Mutational analysis of a nanobody designed against a phage head-tail connector protein

The target is the phage gp6-like head-tail connector protein from the Bacillus cereus group.

Target sequence: MQNQQKQELEQVKLYLRIDGDEDDINLISFINAAHLYLRNAGVSCKSNDLYDLAVKIYVSLHYDDMSKAQTEKLERSLESIVVQLKYEVDL

Starting nanobody, numbered sequentially rather than by an antibody scheme: QVQLQESGGGLVQPGGSLRLSCAASGSIKDMANLGWYRQAPGKQRELVAAIIDQDTPLYADSVKGRFTISRDNAKNTVYLQMNSLKPEDTAVYYCTAMDSETYEEYWGQGTQVTVSS

Predicted structure:
């Protein structure tokens, strides 16, 4: 279906609890970077909820202003998710 | 591999218009994103316009209502129509395209836009 990026943008906004659209172009930039990051890390499977969560966490790390402890926790979670994703295959 | 080349920059007075063109060396119809960044001296590069899902334009708030991004897939060209130009629009403008499979982002070399009396 054509609306894949629009749907992804709306899911990321829901995750980050963003109500307006003024940051949409910036959020798209972070989402694109998330996909590239995952591709470069060796993730080939894009069609699952764990992949979608990795994108959301990546965007959160770059968009939100967080404490050092929160950042470290999310970074470790992202690392663990990436390891899991590297052994999955798109169907 | 896609190579991008911008044209159409120049010097213009406040309130004026310019149309930027971005010629691609290959097909752009299946790219994930098409976009225009700008970078003013001493500032971070910012994405000011993009086409997502092949047909959905997005704009930074600073250019909404004044800039229009468009594409012509037959000519492998992306456009940025810039109207009501202001001095703060002065920057080098870069065309970008992102591969939908690899997420590799291709960049042009940039074209200077200067808005001054």
């Amino acid at each position: 279906m054509q609306n894949q990026q629009k749907q992804e943008l709306e899911q990321v906004k829901l995750y980050l609890r963003i109500d307006g659209d003024e940051d949409d172009i910036n959020l798209i930039s972070f989402i694109n970077a998330a996909h590239l990051y995952l591709r470069n890390a060796g993730v080939s499977c894009k069609s699952n909820d764990l992949y979608d969560l990795a994108v959301k966490i990546y965007v959160s790390l770059h968009y939100d202003d967080m404490s050092k402890a929160q950042t470290e926790k999310l970074e470790r979670s992202l690392e663990s998710i990436v390891v899991q994703l590297k052994y999955e295959v798109d169907l | 591999q896609v190579q991008l080349q911008e044209s159409g920059g120049g010097l213009v007075q406040p309130g004026g218009s310019l149309r930027l063109s971005c010629a691609a060396s290959g097909s752009i119809k299946d790219m994930a994103n098409l976009g225009w960044y700008r970078q003013a001296p001493g500032k971070q590069r910012e994405l000011v316009a993009a086409i997502i899902d092949q047909d959905t334009p997005l704009y930074a708030d600073s250019v909404k209502g004044r800039f229009t991004i468009s594409r012509d897939n037959a000519k492998n060209t992306v456009y940025l129509q810039m109207n009501s130009l202001k001095p703060e629009d002065t920057a080098v403008y870069y065309c970008t395209a992102m591969d939908s499979e690899t997420y590799e982002e291709y960049w042009g070399q940039g074209t200077q836009v200067t808005v001054s009396s």

All structures and effects described here are computed, not measured, and each design is judged at its predicted binding interface.

1. The first mutation, I52Y in the binder's CDR2, ranks far worse than the starting design. In the parent, I52 rests against target Q5, K6 and I28, whereas the tyrosine variant cannot be placed on the target with confidence. The site probably suits a compact aliphatic side chain and lacks room for a phenol ring.

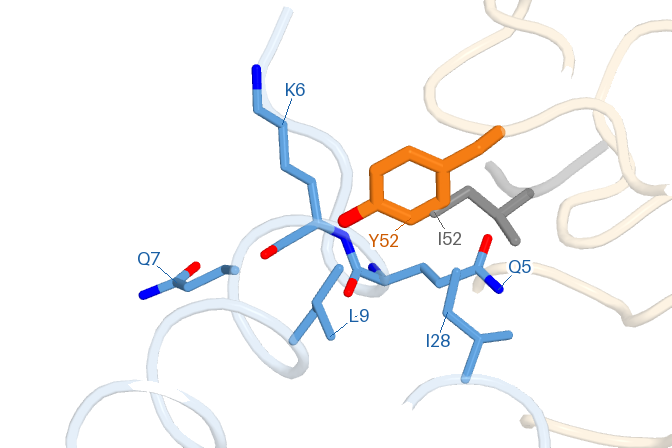
The binder mutation I52Y beside target Q5, K6 and I28, with the old side chain in gray, the new one in orange and target residues in blue. Only one of the repeated predictions is pictured each time, with dashes for its possible hydrogen bonds; the text goes by what most predictions agree on, which may be fewer bonds.

2. With Y103K in CDR3, the design ranks worse. The tyrosine lies against target H35, L36 and K46 and hydrogen-bonds to K46. Lysine still reaches H35 and K46 but loses L36 and the hydrogen bond, although binder A32 gains contact with target Q5. A flexible cation beside another lysine is likely a poor substitute for a broad ring.

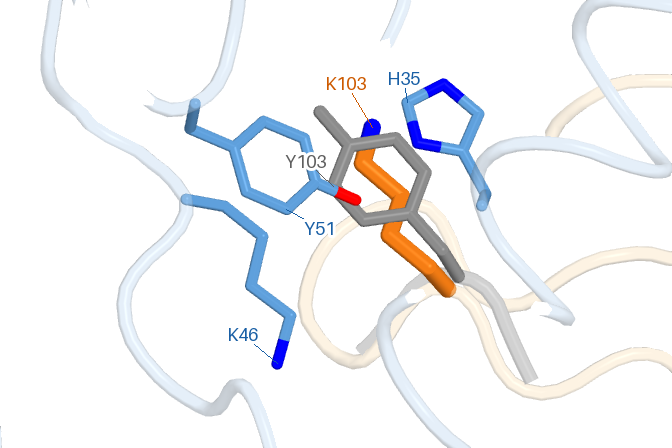
Y103K with target H35, K46 and Y51, the old binder superimposed on the new pose.

3. L58S in CDR2 leaves the ranking about the same, and the parent is kept. Leucine covers target D24, I25 and I28, which the shorter serine only grazes, while the backbone of binder T102 gains a hydrogen bond to target R39. Either the leucine's hydrophobic contact contributes little or the new bond offsets its loss.

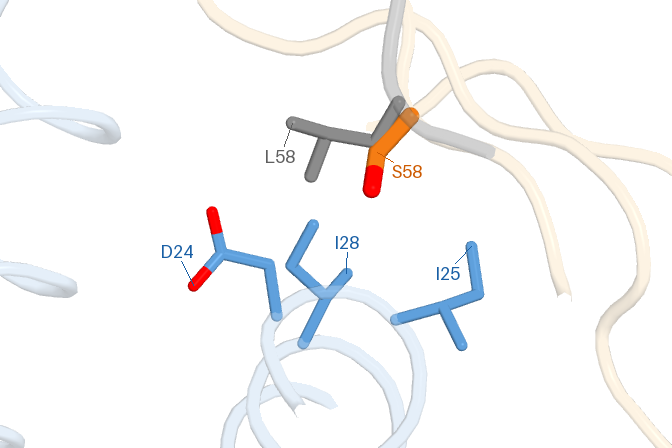
L58S next to target D24, I25 and I28.

4. P57I, also in CDR2, ranks better and becomes the parent. Neither residue touches the target consistently, so the effect appears indirect. Binder A32, D53 and Y103 gain contact with target Q5, Q4 and Y51, respectively, while the D53 backbone loses a hydrogen bond to target Q5 and binder L58 leaves target I28. Removing proline's backbone constraint may let the loop settle differently.

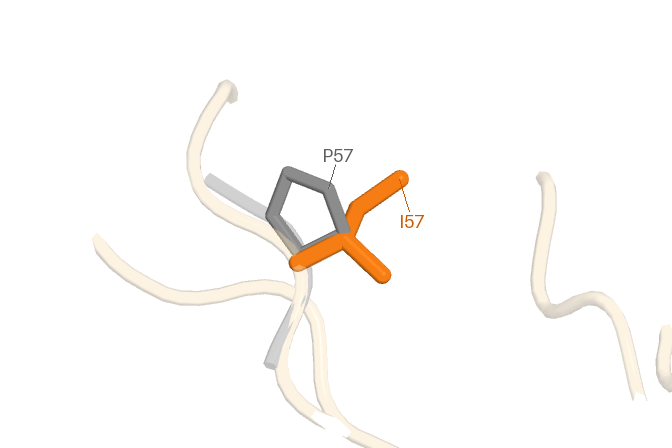
P57I, with no target residue near enough to be drawn.

5. The CDR2 mutation D55W ranks far worse. The aspartate forms a salt bridge with target K6, whereas tryptophan finds no stable partner and the binder adopts another pose. Charge pairing with K6 plausibly helps orient the loop, though the added bulk may also be at fault.

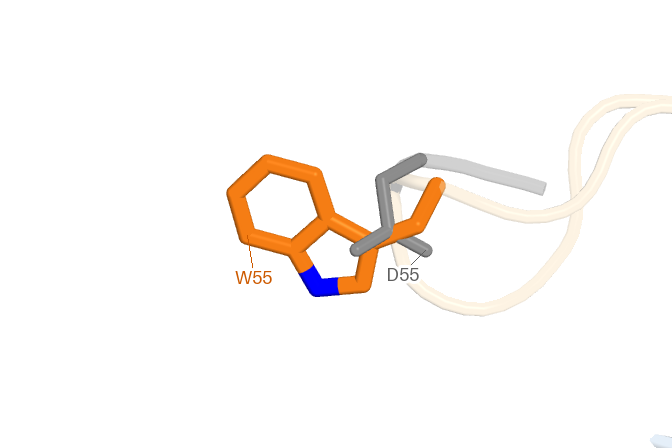
D55W, with the old binder overlaid on the new pose and no target residue within drawing range.

6. T102D in CDR3 makes no appreciable difference to the ranking and is not retained. Threonine only brushes target R39 and K46. Aspartate hydrogen-bonds to R39, but through its backbone, and binder A32 loses contact with target Q5. The new charge forms no salt bridge, which may explain why placing an acid near these basic residues gains nothing.

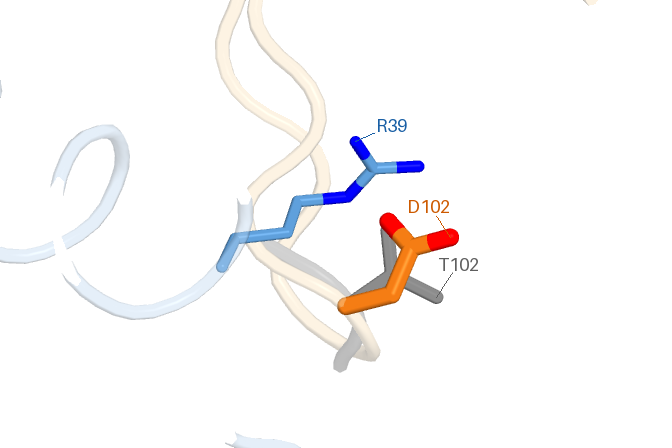
T102D alongside target R39.

7. Y103I in CDR3 produces a design that ranks far worse. In the current parent, the tyrosine hydrogen-bonds to target Q4 and nestles against H35, K46 and Y51. With isoleucine, no reliable binding arrangement is predicted. A short, branched side chain presumably cannot span these residues, and it has no hydroxyl to offer.

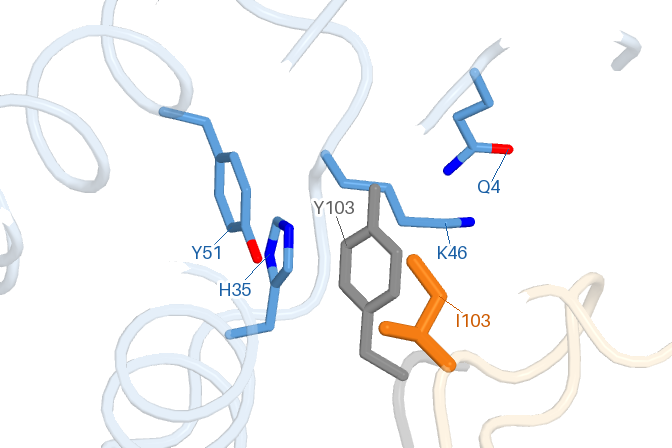
Y103I with target Q4, H35, K46 and Y51, the variant superimposed on the parent's pose.

8. Shortening a CDR3 acid through E105D ranks far worse. The glutamate makes only glancing contact with target N32 and L36, while the aspartate hydrogen-bonds to target N26 in a different pose. That bond therefore belongs to a rearranged interface and is not an addition to the old one. The parent's faint contacts here do not explain so large an effect.

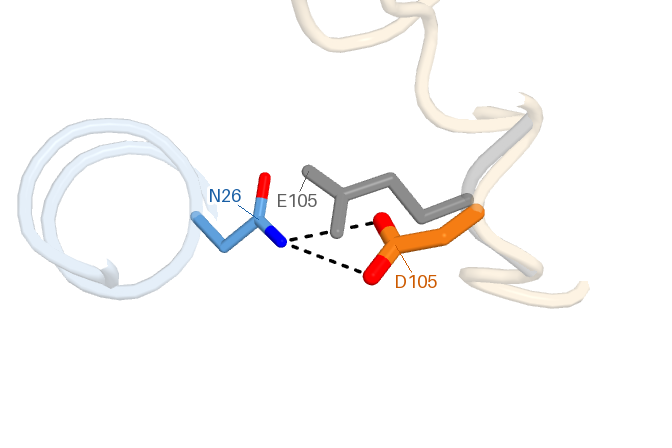
E105D and target N26, with the old binder overlaid on the new pose.

9. D53M in CDR2 ranks far worse. The aspartate sits against target N3 through K6 and hydrogen-bonds to the backbone of Q4, Q5 and K6, an arrangement resembling a carboxylate capping the start of a helix. Methionine cannot supply comparable hydrogen bonds, and the variant has no dependable pose.

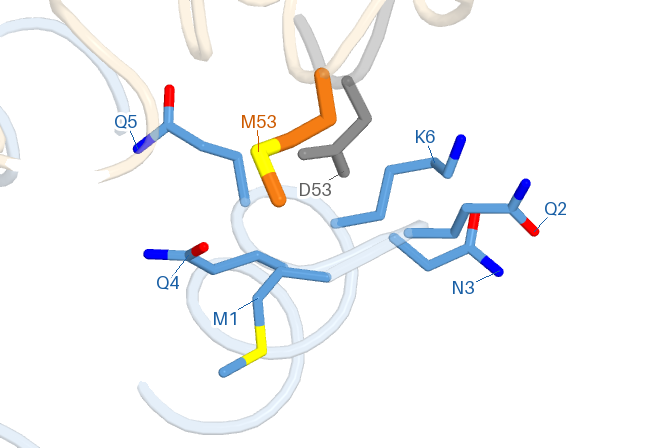
D53M beside target residues M1 to K6, the variant placed in the parent's pose.

10. At the same position, D53Q also ranks far worse. The aspartate's hold on the backbone of target Q4 to K6 gives way to an uncertain placement of the binder. Glutamine can hydrogen-bond, but it is longer and neutral, which suggests that polarity alone is insufficient.

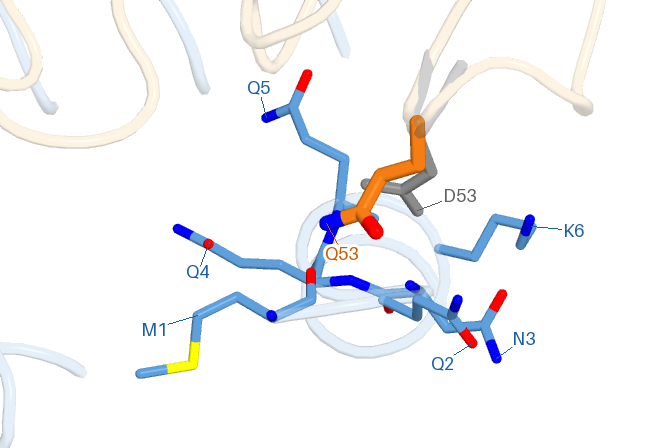
D53Q near target residues M1 to K6, shown in the parent's pose.

11. The design carrying Y103M in CDR3 ranks far worse. Where tyrosine engages target Q4, H35, K46 and Y51, methionine yields no trustworthy complex. Together with the lysine and isoleucine results, this implies that neither length nor hydrophobicity replaces tyrosine, although the ring and hydroxyl are not tested separately.

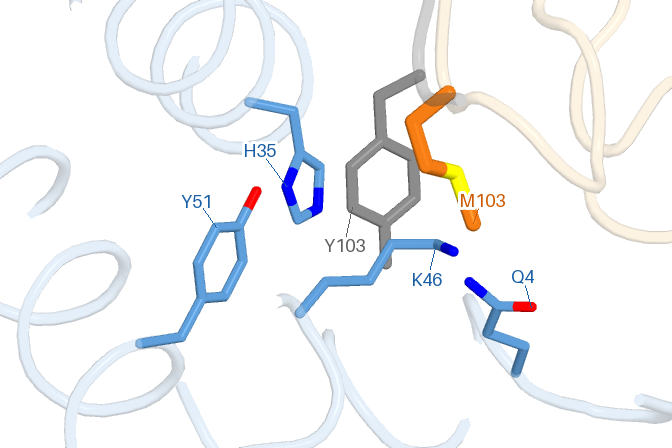
Y103M among target Q4, H35, K46 and Y51, the variant aligned to the parent's pose.

12. Y59V in CDR2 ranks about level with the parent, which stays in place. Both side chains merely skim target I25. Binder L58 regains contact with target I28 and binder A60 meets I25, without a net benefit. This tyrosine appears peripheral, so its ring can be spared.

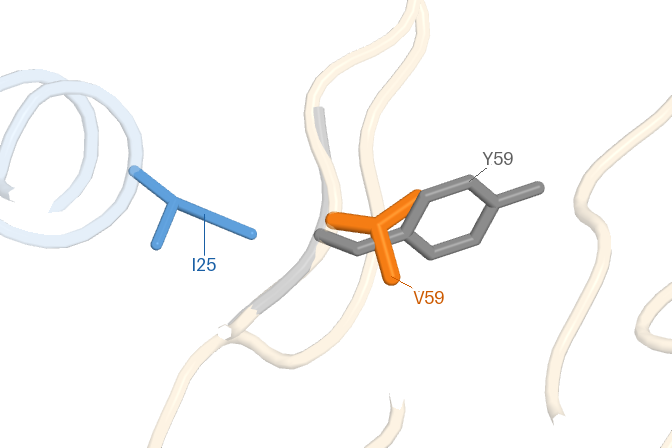
Y59V adjacent to target I25.

13. D53H in CDR2 ranks far worse. The aspartate's bonds to the backbone of target Q4 to K6 are replaced by no convincing docking arrangement. Histidine, glutamine and methionine are all larger than aspartate and lack its negative charge, so size, charge or both may underlie their shared outcome.

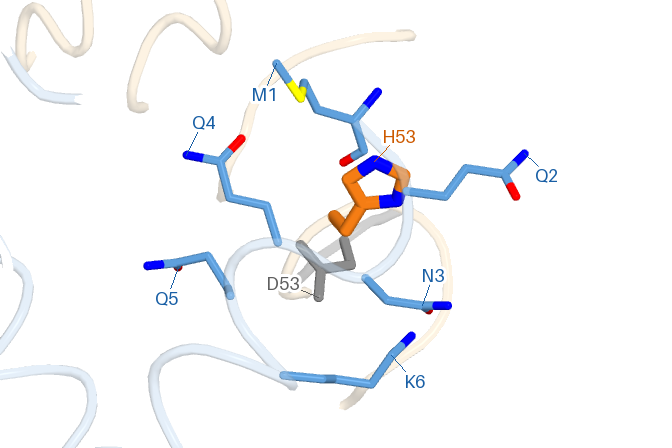
D53H with target residues M1 to K6, the variant overlaid on the parent's pose.

14. Neutralizing a CDR3 charge with E101Q ranks worse. The glutamate's backbone hydrogen-bonds to target K46, whereas glutamine only just reaches target C45. Binder Y103 also loses target Y51, and binder E104 loses a salt bridge to target R39. Since the bond lost at position 101 involves the main chain, the acid may act by positioning the loop near these basic residues.

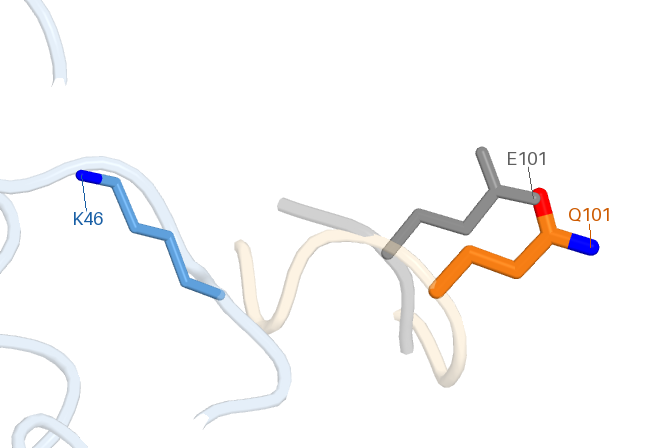
E101Q close to target K46.

15. N33Q in CDR1 ranks better and is carried forward alongside P57I. Both amides hydrogen-bond to target Q5 and N32. Elsewhere, binder L47 gains contact with target I28 and binder E105 settles against target N32, while binder D53 and Y103 lose side-by-side contact with target Q4 and Y51, respectively. The extra methylene may preserve the polar links while allowing the binder to sit more favorably along the helix.

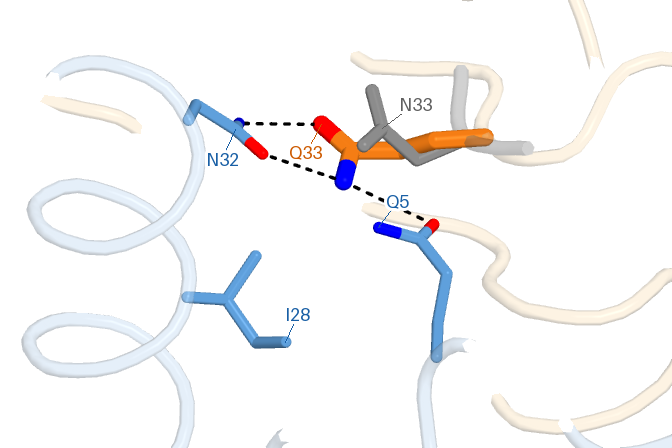
N33Q with target Q5, I28 and N32.

16. A32Y in CDR1 ranks far worse than this new parent. Alanine touches target Q5, while tyrosine lies against Q5 and H35 and hydrogen-bonds to E8 and H35. Binder D53 and Y103 also recover their contacts with target Q4 and Y51. However, binder Q33 loses its hydrogen bond to target Q5, D55 its salt bridge to target K6, and L58 its contact with target I25. The ring seems to win its own contacts by displacing more valuable ones.

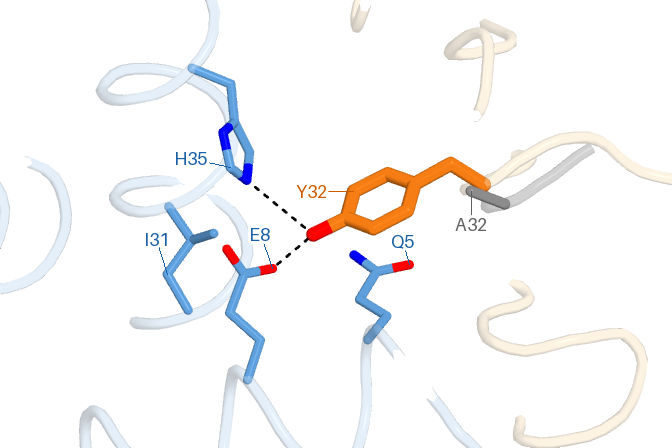
A32Y surrounded by target Q5, E8, I31 and H35.

The best design is N33Q+P57I, which ranks far better than the starting nanobody and has a confidently predicted interface.

Final sequence: QVQLQESGGGLVQPGGSLRLSCAASGSIKDMAQLGWYRQAPGKQRELVAAIIDQDTILYADSVKGRFTISRDNAKNTVYLQMNSLKPEDTAVYYCTAMDSETYEEYWGQGTQVTVSS

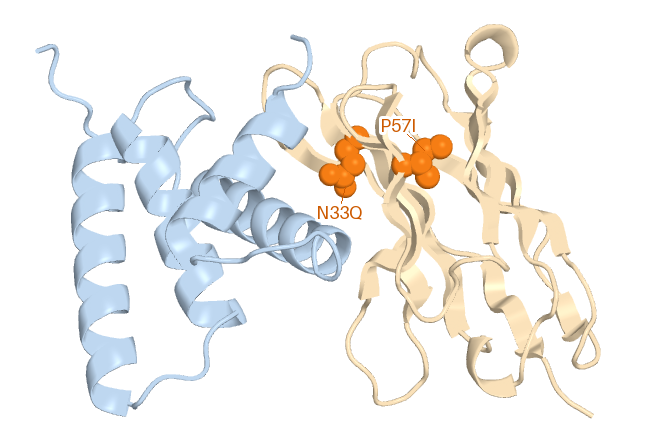
The whole final complex, with the target in pale blue, the binder in pale orange and the side chains that differ from the start as orange spheres.

The predictions favor a binder that grips target N3 to K6 with CDR2. This calls for a short carboxylate at binder position 53 to meet the backbone, an acid at 55 to pair with K6, and a compact aliphatic residue at 52 against Q5, K6 and I28. Isoleucine is preferred to proline at 57, apparently indirectly. In CDR1, a small residue at 32 and glutamine at 33 suit target Q5 and N32. In CDR3, the favored residues are tyrosine at 103, against target Q4 and H35, and glutamate at 101 and 105. Binder positions 58, 59 and 102 tolerate the substitutions tried.

The computed results argue against introducing bulky aromatics at binder positions 32, 52 and 55, placing larger neutral residues at 53, replacing Y103, neutralizing E101 or shortening E105. New contacts appear to be of little value on this target when they disturb the hold on Q5 and K6.